# Designing a minibinder against a DUF559 domain-containing protein

Target, a DUF559 domain-containing protein: MIKLLEQYLGSINESIYNKKRPRAEGTELITSVIQTFAKENQFGFEREVFLGLTRKTNDYKGLIDIIIIKPDGTRYAIEIDSSNKKWSLEKLIHAHNIGYVPVWIRWHTKIKIEIPKHINLINLIKGK

Starting binder: NPDRDRKIRSLERTARIVRRAIAQLEREMAEAGGNASEADVRLLAALKYHLRQTEEEVRELRQ

Predicted structure:
Amino acid sequence: MIKLLEQYLGSINESIYNKKRPRAEGTELITSVIQTFAKENQFGFEREVFLGLTRKTNDYKGLIDIIIIKPDGTRYAIEIDSSNKKWSLEKLIHAHNIGYVPVWIRWHTKIKIEIPKHINLINLIKGK
Amino acid sequence: NPDRDRKIRSLERTARIVRRAIAQLEREMAEAGGNASEADVRLLAALKYHLRQTEEEVRELRQ
């Protein structure tokens, strides 16, 4: 699944770096493509899903950007970031610990933090 | 329900962003004189599907 999704995202990758498009739209463009990918493969698709991680007394509920559910019951937790958000990795570690396949989709800025080995990376950063 | 209200606000924000993205892409494709790339055609379809799903989810949450 992850390799297929990476290839799918790569085929339209140039659109997310269109200079006329505000960067705030990038996550929604990527999300739109993932939703279409899920539809085409008959996968379940959910967004902004609480998986039980509340970090502090500040009532921060950790919402996962996207959940994909394959017909065999395999569940993927996907975070999409344009920056080095440690909180996203914490949510993905939690998702892994409760049986999800964790996926981090990075774009725009270079990765400058360590990625835990069980987190699958889809790197859309243009670095050539 | 504050969780429902927060999700509605998030989805409405998504819908506004996606509408702007659709409008911009449609302008760019029109400026290409009908020679829009296959990638742009697919992206436009994906954005429209995403918008429809987002709007439907808001409607379901409100009722």
């Amino acid at each position: 699944m992850i390799k297929l999704l990476e290839q799918y995202l790569g085929s339209i990758n140039e659109s997310i770096y269109n200079k006329k498009r505000p960067r705030a739209e990038g996550t929604e463009l990527i999300t739109s493509v993932i939703q279409t990918f899920a539809k085409e493969n008959q996968f379940g698709f959910e967004r902004e899903v609480f998986l039980g991680l509340t970090r502090k007394t500040n009532d921060y509920k950790g919402l996962i950007d996207i959940i994909i559910i394959k017909p065999d019951g395999t569940r993927y937790a996907i975070e999409i970031d344009s920056s080095n958000k440690k909180w996203s990795l914490e949510k993905l570690i939690h998702a892994h610990n409760i049986g999800y396949v964790p996926v981090w989709i990075r774009w725009h800025t270079k990765i400058k933090i360590e990625i835990p080995k069980h987190i699958n990376l889809i790197n859309l950063i243009k670095g050539k | 329900n504050p969780d429902r209200d927060r999700k509605i606000r998030s989805l409405e924000r998504t819908a506004r962003i996606v509408r702007r993205a659709i409008a911009q892409l449609e302008r760019e494709m029109a400026e290409a004189g009908g020679n829009a790339s296959e990638a742009d055609v697919r992206l436009l379809a994906a954005l429209k599907y995403h918008l429809r799903q987002t709007e439907e989810e808001v409607r379901e949450l409100r009722q």

All structures and binding outcomes here are computed predictions, not measurements.

## Around target Lys61, Gln35 and Leu29

Step 1. The starting design is the first reference, and its Asp3 forms a salt bridge with target Lys61. Does Asp3Glu strengthen or weaken the complex?

Result: Neither, as modelled, so Asp3 stays. Glu3 keeps the bridge, suggesting that either acid serves. Elsewhere, binder Glu28 pairs with target Arg21.

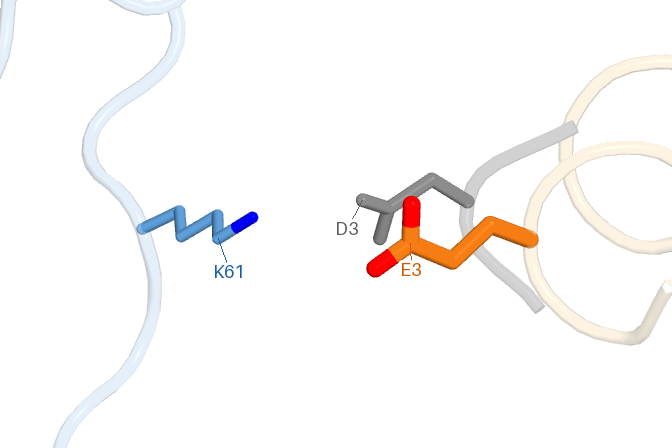
Asp3Glu beside target Lys61, with the old side chain gray, the new one orange and target residues blue. Dashes in these pictures mark polar contacts in a single prediction; the description keeps to bonds found in a majority of the models.

Step 2. Binder Tyr49 rests against target Gln35 and Lys39. Would you estimate that Tyr49Val improves, impairs or maintains binding?

Result: It greatly impairs predicted binding. The binder can no longer be placed reliably, perhaps because valine is too short to cover this patch.

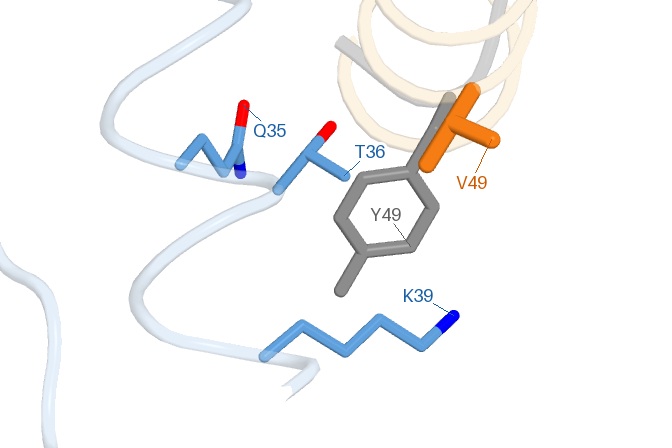
Tyr49Val with target Gln35, Thr36 and Lys39.

Step 3. Binder Leu43 touches target Leu29, and binder Glu57 pairs with target Arg47. Is binding up, down or flat after Leu43Gln+Glu57Met?

Result: Down, in the prediction. The binder sits differently, with Gln43 hydrogen-bonding to target Ser15 and Met57 meeting target Gln35 and Lys39. Losing either the hydrophobic contact or the salt bridge could be responsible.

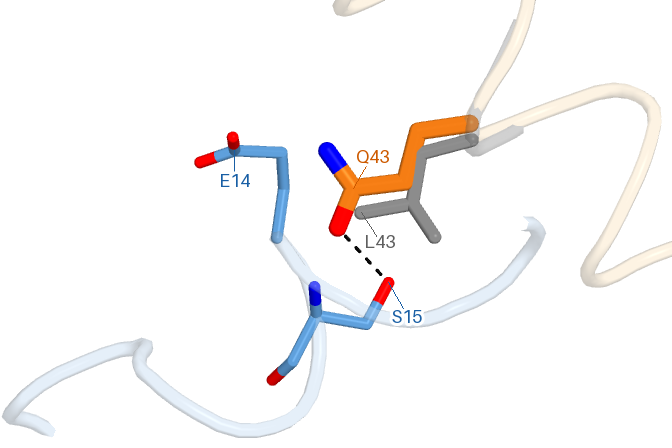
Leu43Gln with target Glu14 and Ser15, the old binder overlaid on the new pose.

## Around target Glu28, Ser32 and Thr36

Step 4. Binder His50 hydrogen-bonds to target Glu28 and Gln35 and touches Thr31 and Ser32. Is His50Glu likely to strengthen binding?

Result: No, predicted binding is far weaker. Glu50 bonds with target Arg47 and Ser32 but lies near target Glu28, which loses its contact with binder Thr14. Repulsion between the acids probably outweighs the gains.

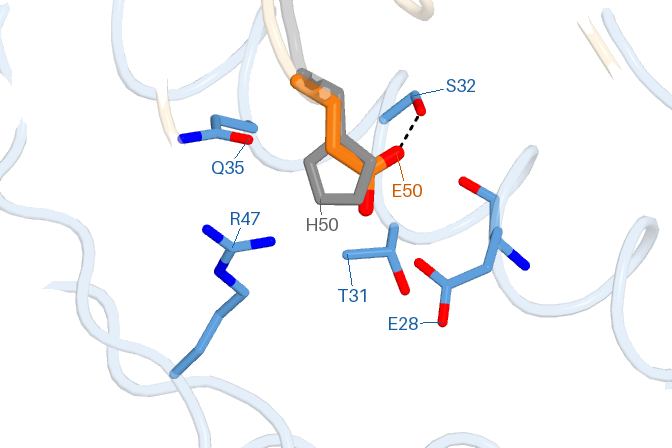
His50Glu with target Glu28, Ser32 and Arg47.

Step 5. If His50Tyr were adopted at that same site, would it be worth keeping?

Result: Yes, modelled binding improves, and this becomes the reference. Tyr50 hydrogen-bonds to target Glu28 and Arg47 and lies against them, Thr31 and Ser32. A large, neutral ring with a hydroxyl seems to suit these opposite charges, although binder Thr54 loses its hydrogen bond to target Arg47.

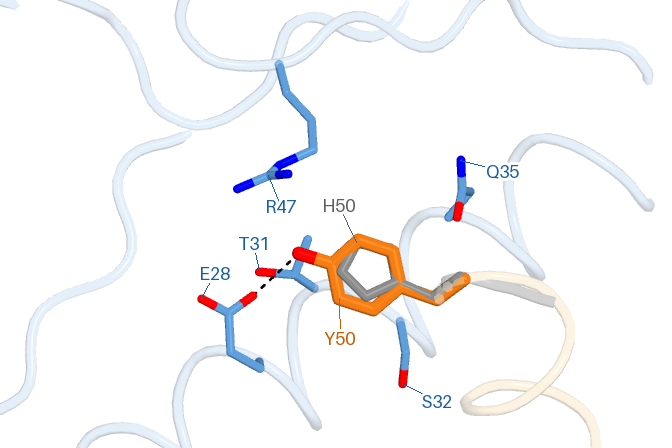
His50Tyr with target Glu28, Thr31, Ser32 and Arg47.

Step 6. Binder Arg42 has no lasting target contact, while binder Ala46 touches target Ser32. Would Arg42Phe+Ala46Ser make binding worse or better?

Result: Better, as computed, and both replacements join the reference. Phe42 settles against target Tyr8, Val33 and Thr36. Ser46 still touches target Ser32 and hydrogen-bonds to Thr36, while binder Leu43 reaches target Ile12. Nonpolar burial and the new bond may both help.

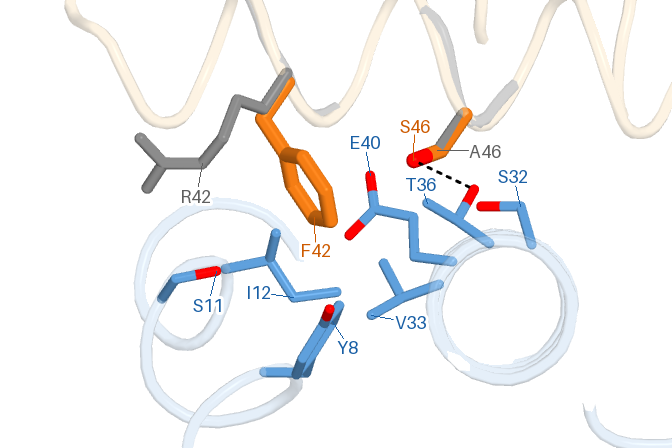
Arg42Phe+Ala46Ser with target Tyr8, Ser32, Val33 and Thr36.

## Around target Arg47 and Glu25

Step 7. Binder Thr14 grazes target Glu28 and Arg47, and binder Thr54 also brushes that arginine. Does Thr14Lys+Thr54Tyr strengthen or weaken the complex?

Result: It weakens the modelled complex. Lys14 forms a salt bridge with target Glu48, and Tyr54 engages target Glu28 and Arg47. However, binder Tyr50 loses its hold on that arginine, so the tyrosines may be competing.

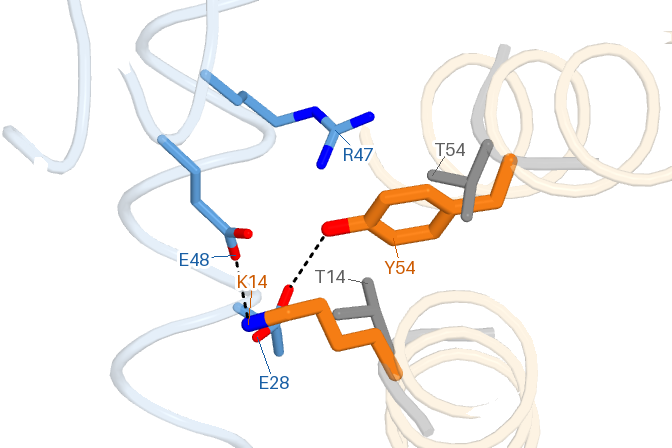
Thr14Lys+Thr54Tyr with target Glu28, Arg47 and Glu48.

Step 8. Binder Leu11 only just reaches target Arg47, and binder Ala21 sits against target Glu25. Would you expect Leu11Val+Ala21Lys to improve, impair or maintain binding?

Result: It sharply impairs predicted binding. Val11 makes no stable contact, and Lys21 meets target Leu29. Binder Ile17 leaves target Ala24, while binder Arg52 nears the like-charged target Lys39. Lysine may crowd alanine's space, but its effect is not isolated.

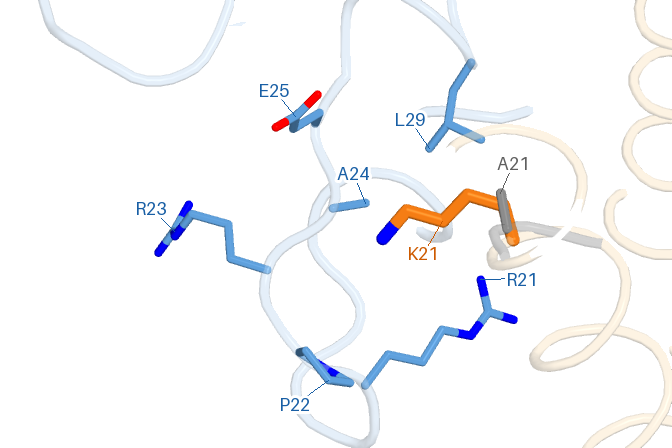
Ala21Lys with target Ala24, Glu25 and Leu29.

## The face along target Tyr8, Ser32 and Lys39

Step 9. Binder Phe42 covers target Tyr8, Val33 and Thr36, and binder Ser46 hydrogen-bonds to that threonine. Is binding up, down or flat after Phe42Tyr+Ser46Gly?

Result: Far down, as modelled. Tyr42 trades the patch for a hydrogen bond to target Glu40, Gly46 makes only faint contact, and binder Leu43 loses target Ile12. The added hydroxyl may draw the ring away, and glycine may loosen the helix.

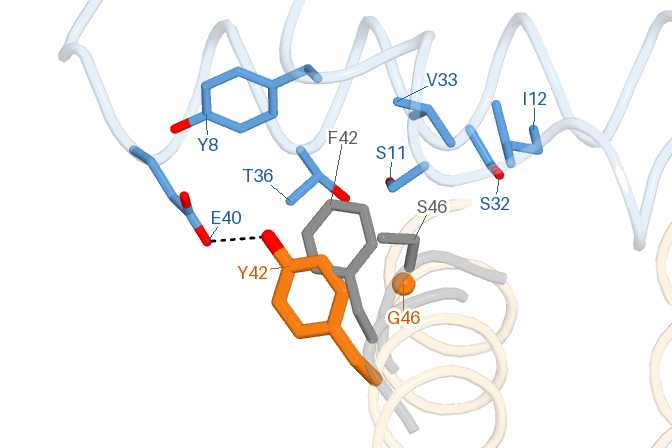
Phe42Tyr+Ser46Gly with target Tyr8, Val33, Thr36 and Glu40.

Step 10. Binder Tyr50 spans target Glu28, Thr31, Ser32 and Arg47. Is Tyr50Gln likely to strengthen binding?

Result: No, it is predicted to weaken it. Gln50 keeps contact with target Glu28 and Ser32 but loses Thr31 and Arg47, probably because it lacks the ring's breadth. Binder Asp3 regains its bridge to target Lys61 without making up the difference.

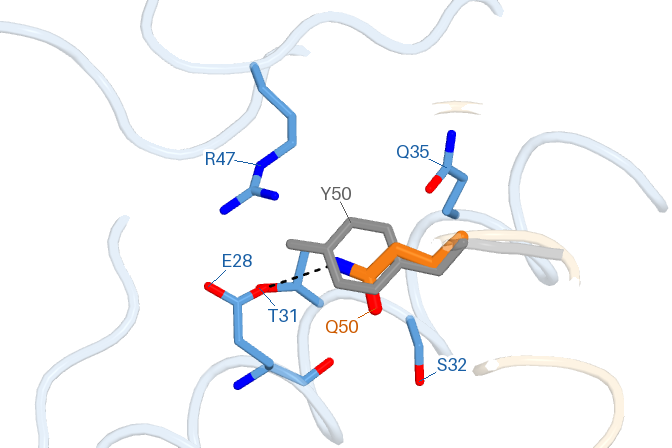
Tyr50Gln with target Glu28, Thr31, Ser32 and Arg47.

Step 11. Binder Tyr49 still lies on target Gln35 and Lys39. If Tyr49Trp were adopted, would it be worth keeping?

Result: Not especially; computed binding hardly changes, so Tyr49 stays. Trp49 covers the same residues. Together with the valine result, this suggests that a broad side chain matters more here than a hydroxyl.

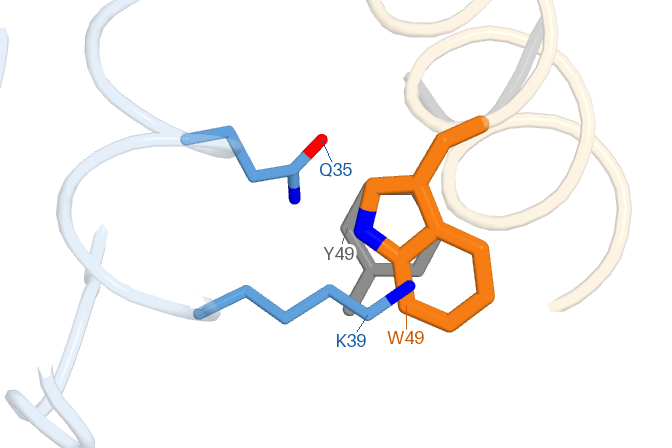
Tyr49Trp with target Gln35 and Lys39.

Step 12. Binder Ala21 touches target Glu25, and binder Phe42 occupies the patch around target Val33. Would Ala21Phe+Phe42Met make binding worse or better?

Result: Much worse, in the prediction. Phe21 contacts target Arg21, Glu25 and Leu29, but Met42 finds no consistent partner. The vacated patch and the added bulk at binder position 21 could both contribute.

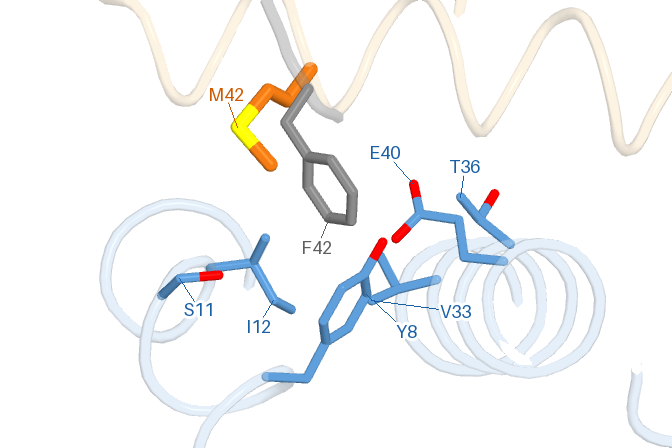
Phe42Met with target Tyr8, Val33 and Thr36.

## Target Leu29 and the helix bearing Tyr8

Step 13. Binder Leu47 leans on target Leu29. Does Leu47Trp strengthen or weaken the complex?

Result: It weakens the predicted complex. Trp47 also reaches target Glu28 and Ser32, and some polar contacts form elsewhere. Yet binder Ile17 loses target Ala24, and binder Glu28 loses target Asn18. The bulky ring may nudge the interface out of fit.

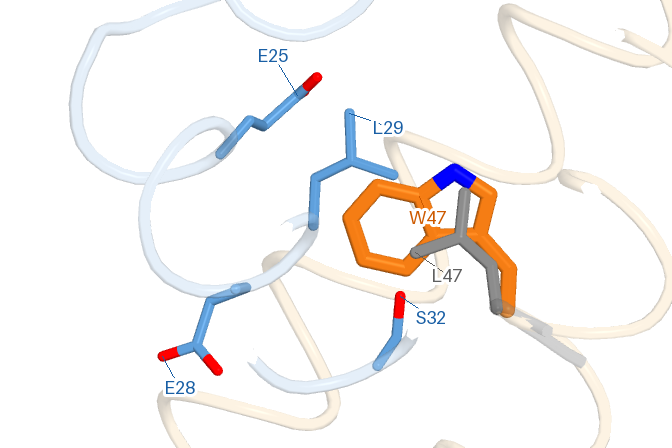
Leu47Trp with target Glu28, Leu29 and Ser32.

Step 14. Binder Leu43 touches target Ile12 and Leu29, while binder Tyr50 links target Glu28 and Arg47. Would you estimate that Leu43Tyr+Tyr50Arg improves, impairs or maintains binding?

Result: It impairs modelled binding. Tyr43 makes wider contact and hydrogen-bonds to the backbone of target Ser11 and Ile12. Arg50 forms a salt bridge with target Glu28 but approaches target Arg47. That repulsion may be the cause, though neither replacement is tested alone.

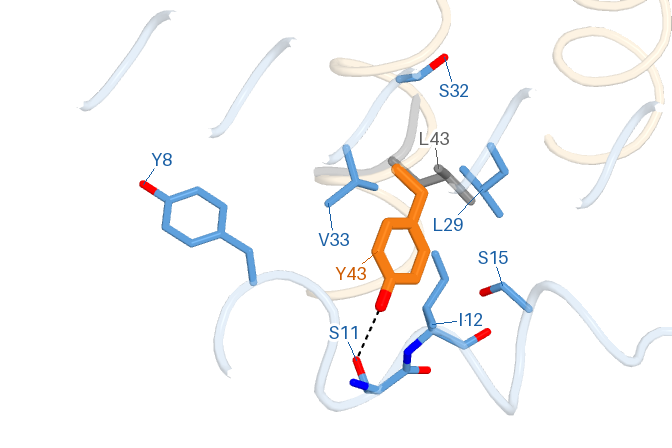
Leu43Tyr with target Ser11, Ile12, Ser15, Leu29 and Val33.

Step 15. Binder Gln24 skims target Lys20 and Arg21, and binder Ala39 lightly touches target Ser11. Is binding up, down or flat after Gln24Val+Ala39Glu?

Result: Down, as computed. Val24 grazes target Arg21, Glu39 rests on target Ser11, and binder Arg20 settles against target Glu25. These contacts do not explain the decline.

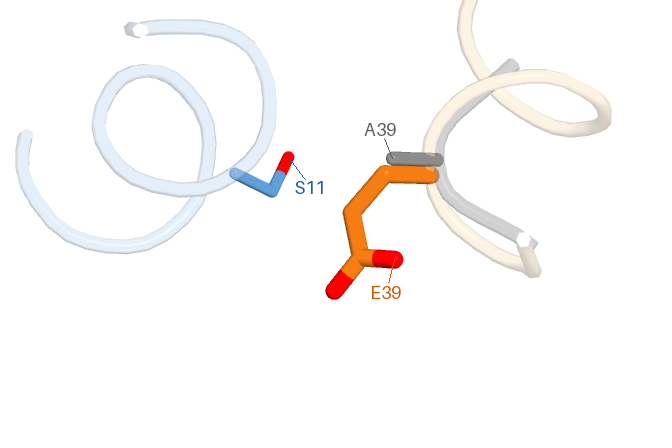
Ala39Glu with target Ser11.

Step 16. Binder Phe42 lies against target Tyr8, Val33 and Thr36. Is Phe42Ser likely to strengthen binding?

Result: No, predicted binding weakens. Ser42 has no lasting target contact, binder Leu43 loses target Ile12, and binder Arg20 loses its salt bridge with target Glu25. Because binder Ser46 remains, this step indicates that the phenylalanine contributes in its own right.

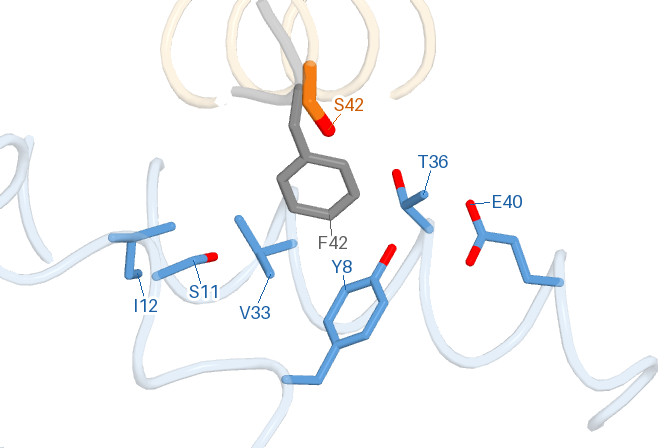
Phe42Ser with target Tyr8, Ile12, Val33 and Thr36.

## The whole interface

The best design is the reference from step 6, carrying Arg42Phe+Ala46Ser+His50Tyr. It is predicted to bind far better than the start, with a confidently modelled interface.

Final binder: NPDRDRKIRSLERTARIVRRAIAQLEREMAEAGGNASEADVFLLASLKYYLRQTEEEVRELRQ

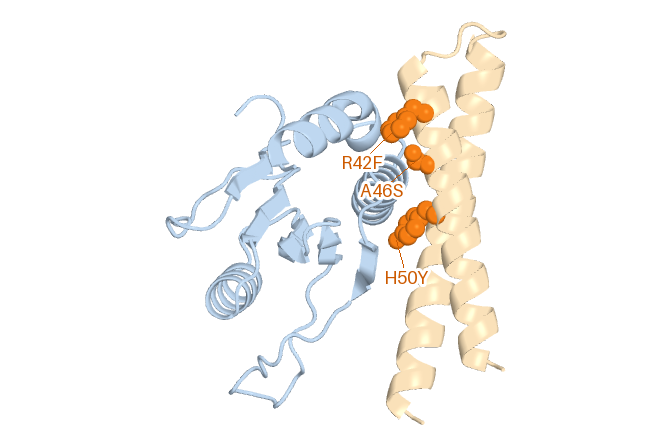
The final complex, with the target pale blue, the binder pale orange and side chains that differ from the start as orange spheres.

The predictions favor an interface carried mainly by aromatic side chains on the binder's second helix. Position 42 suits phenylalanine against target Tyr8, Val33 and Thr36. Position 50 suits tyrosine, which bonds with both target Glu28 and Arg47. Position 49 accepts tyrosine or tryptophan over target Gln35 and Lys39.

Between these, the favored binder keeps Leu43 and Leu47 against target Leu29. Its Ser46 hydrogen-bonds to target Thr36, although the serine's separate benefit is untested. On the first helix, binder Ile17, Val18 and Ala21 give nonpolar contact around target Glu25 and Glu28, and binder Arg20 adds a salt bridge.

The predictions argue against serine at binder position 42, tryptophan at 47, valine at 49, and glutamate or glutamine at 50. Paired replacements also suggest, less firmly, avoiding bulk at 21, tyrosine or methionine at 42, glycine at 46 and positive charge at 50. Added contacts often accompany weaker predicted binding, so weigh each gain against the contacts it displaces and the like charges it brings together.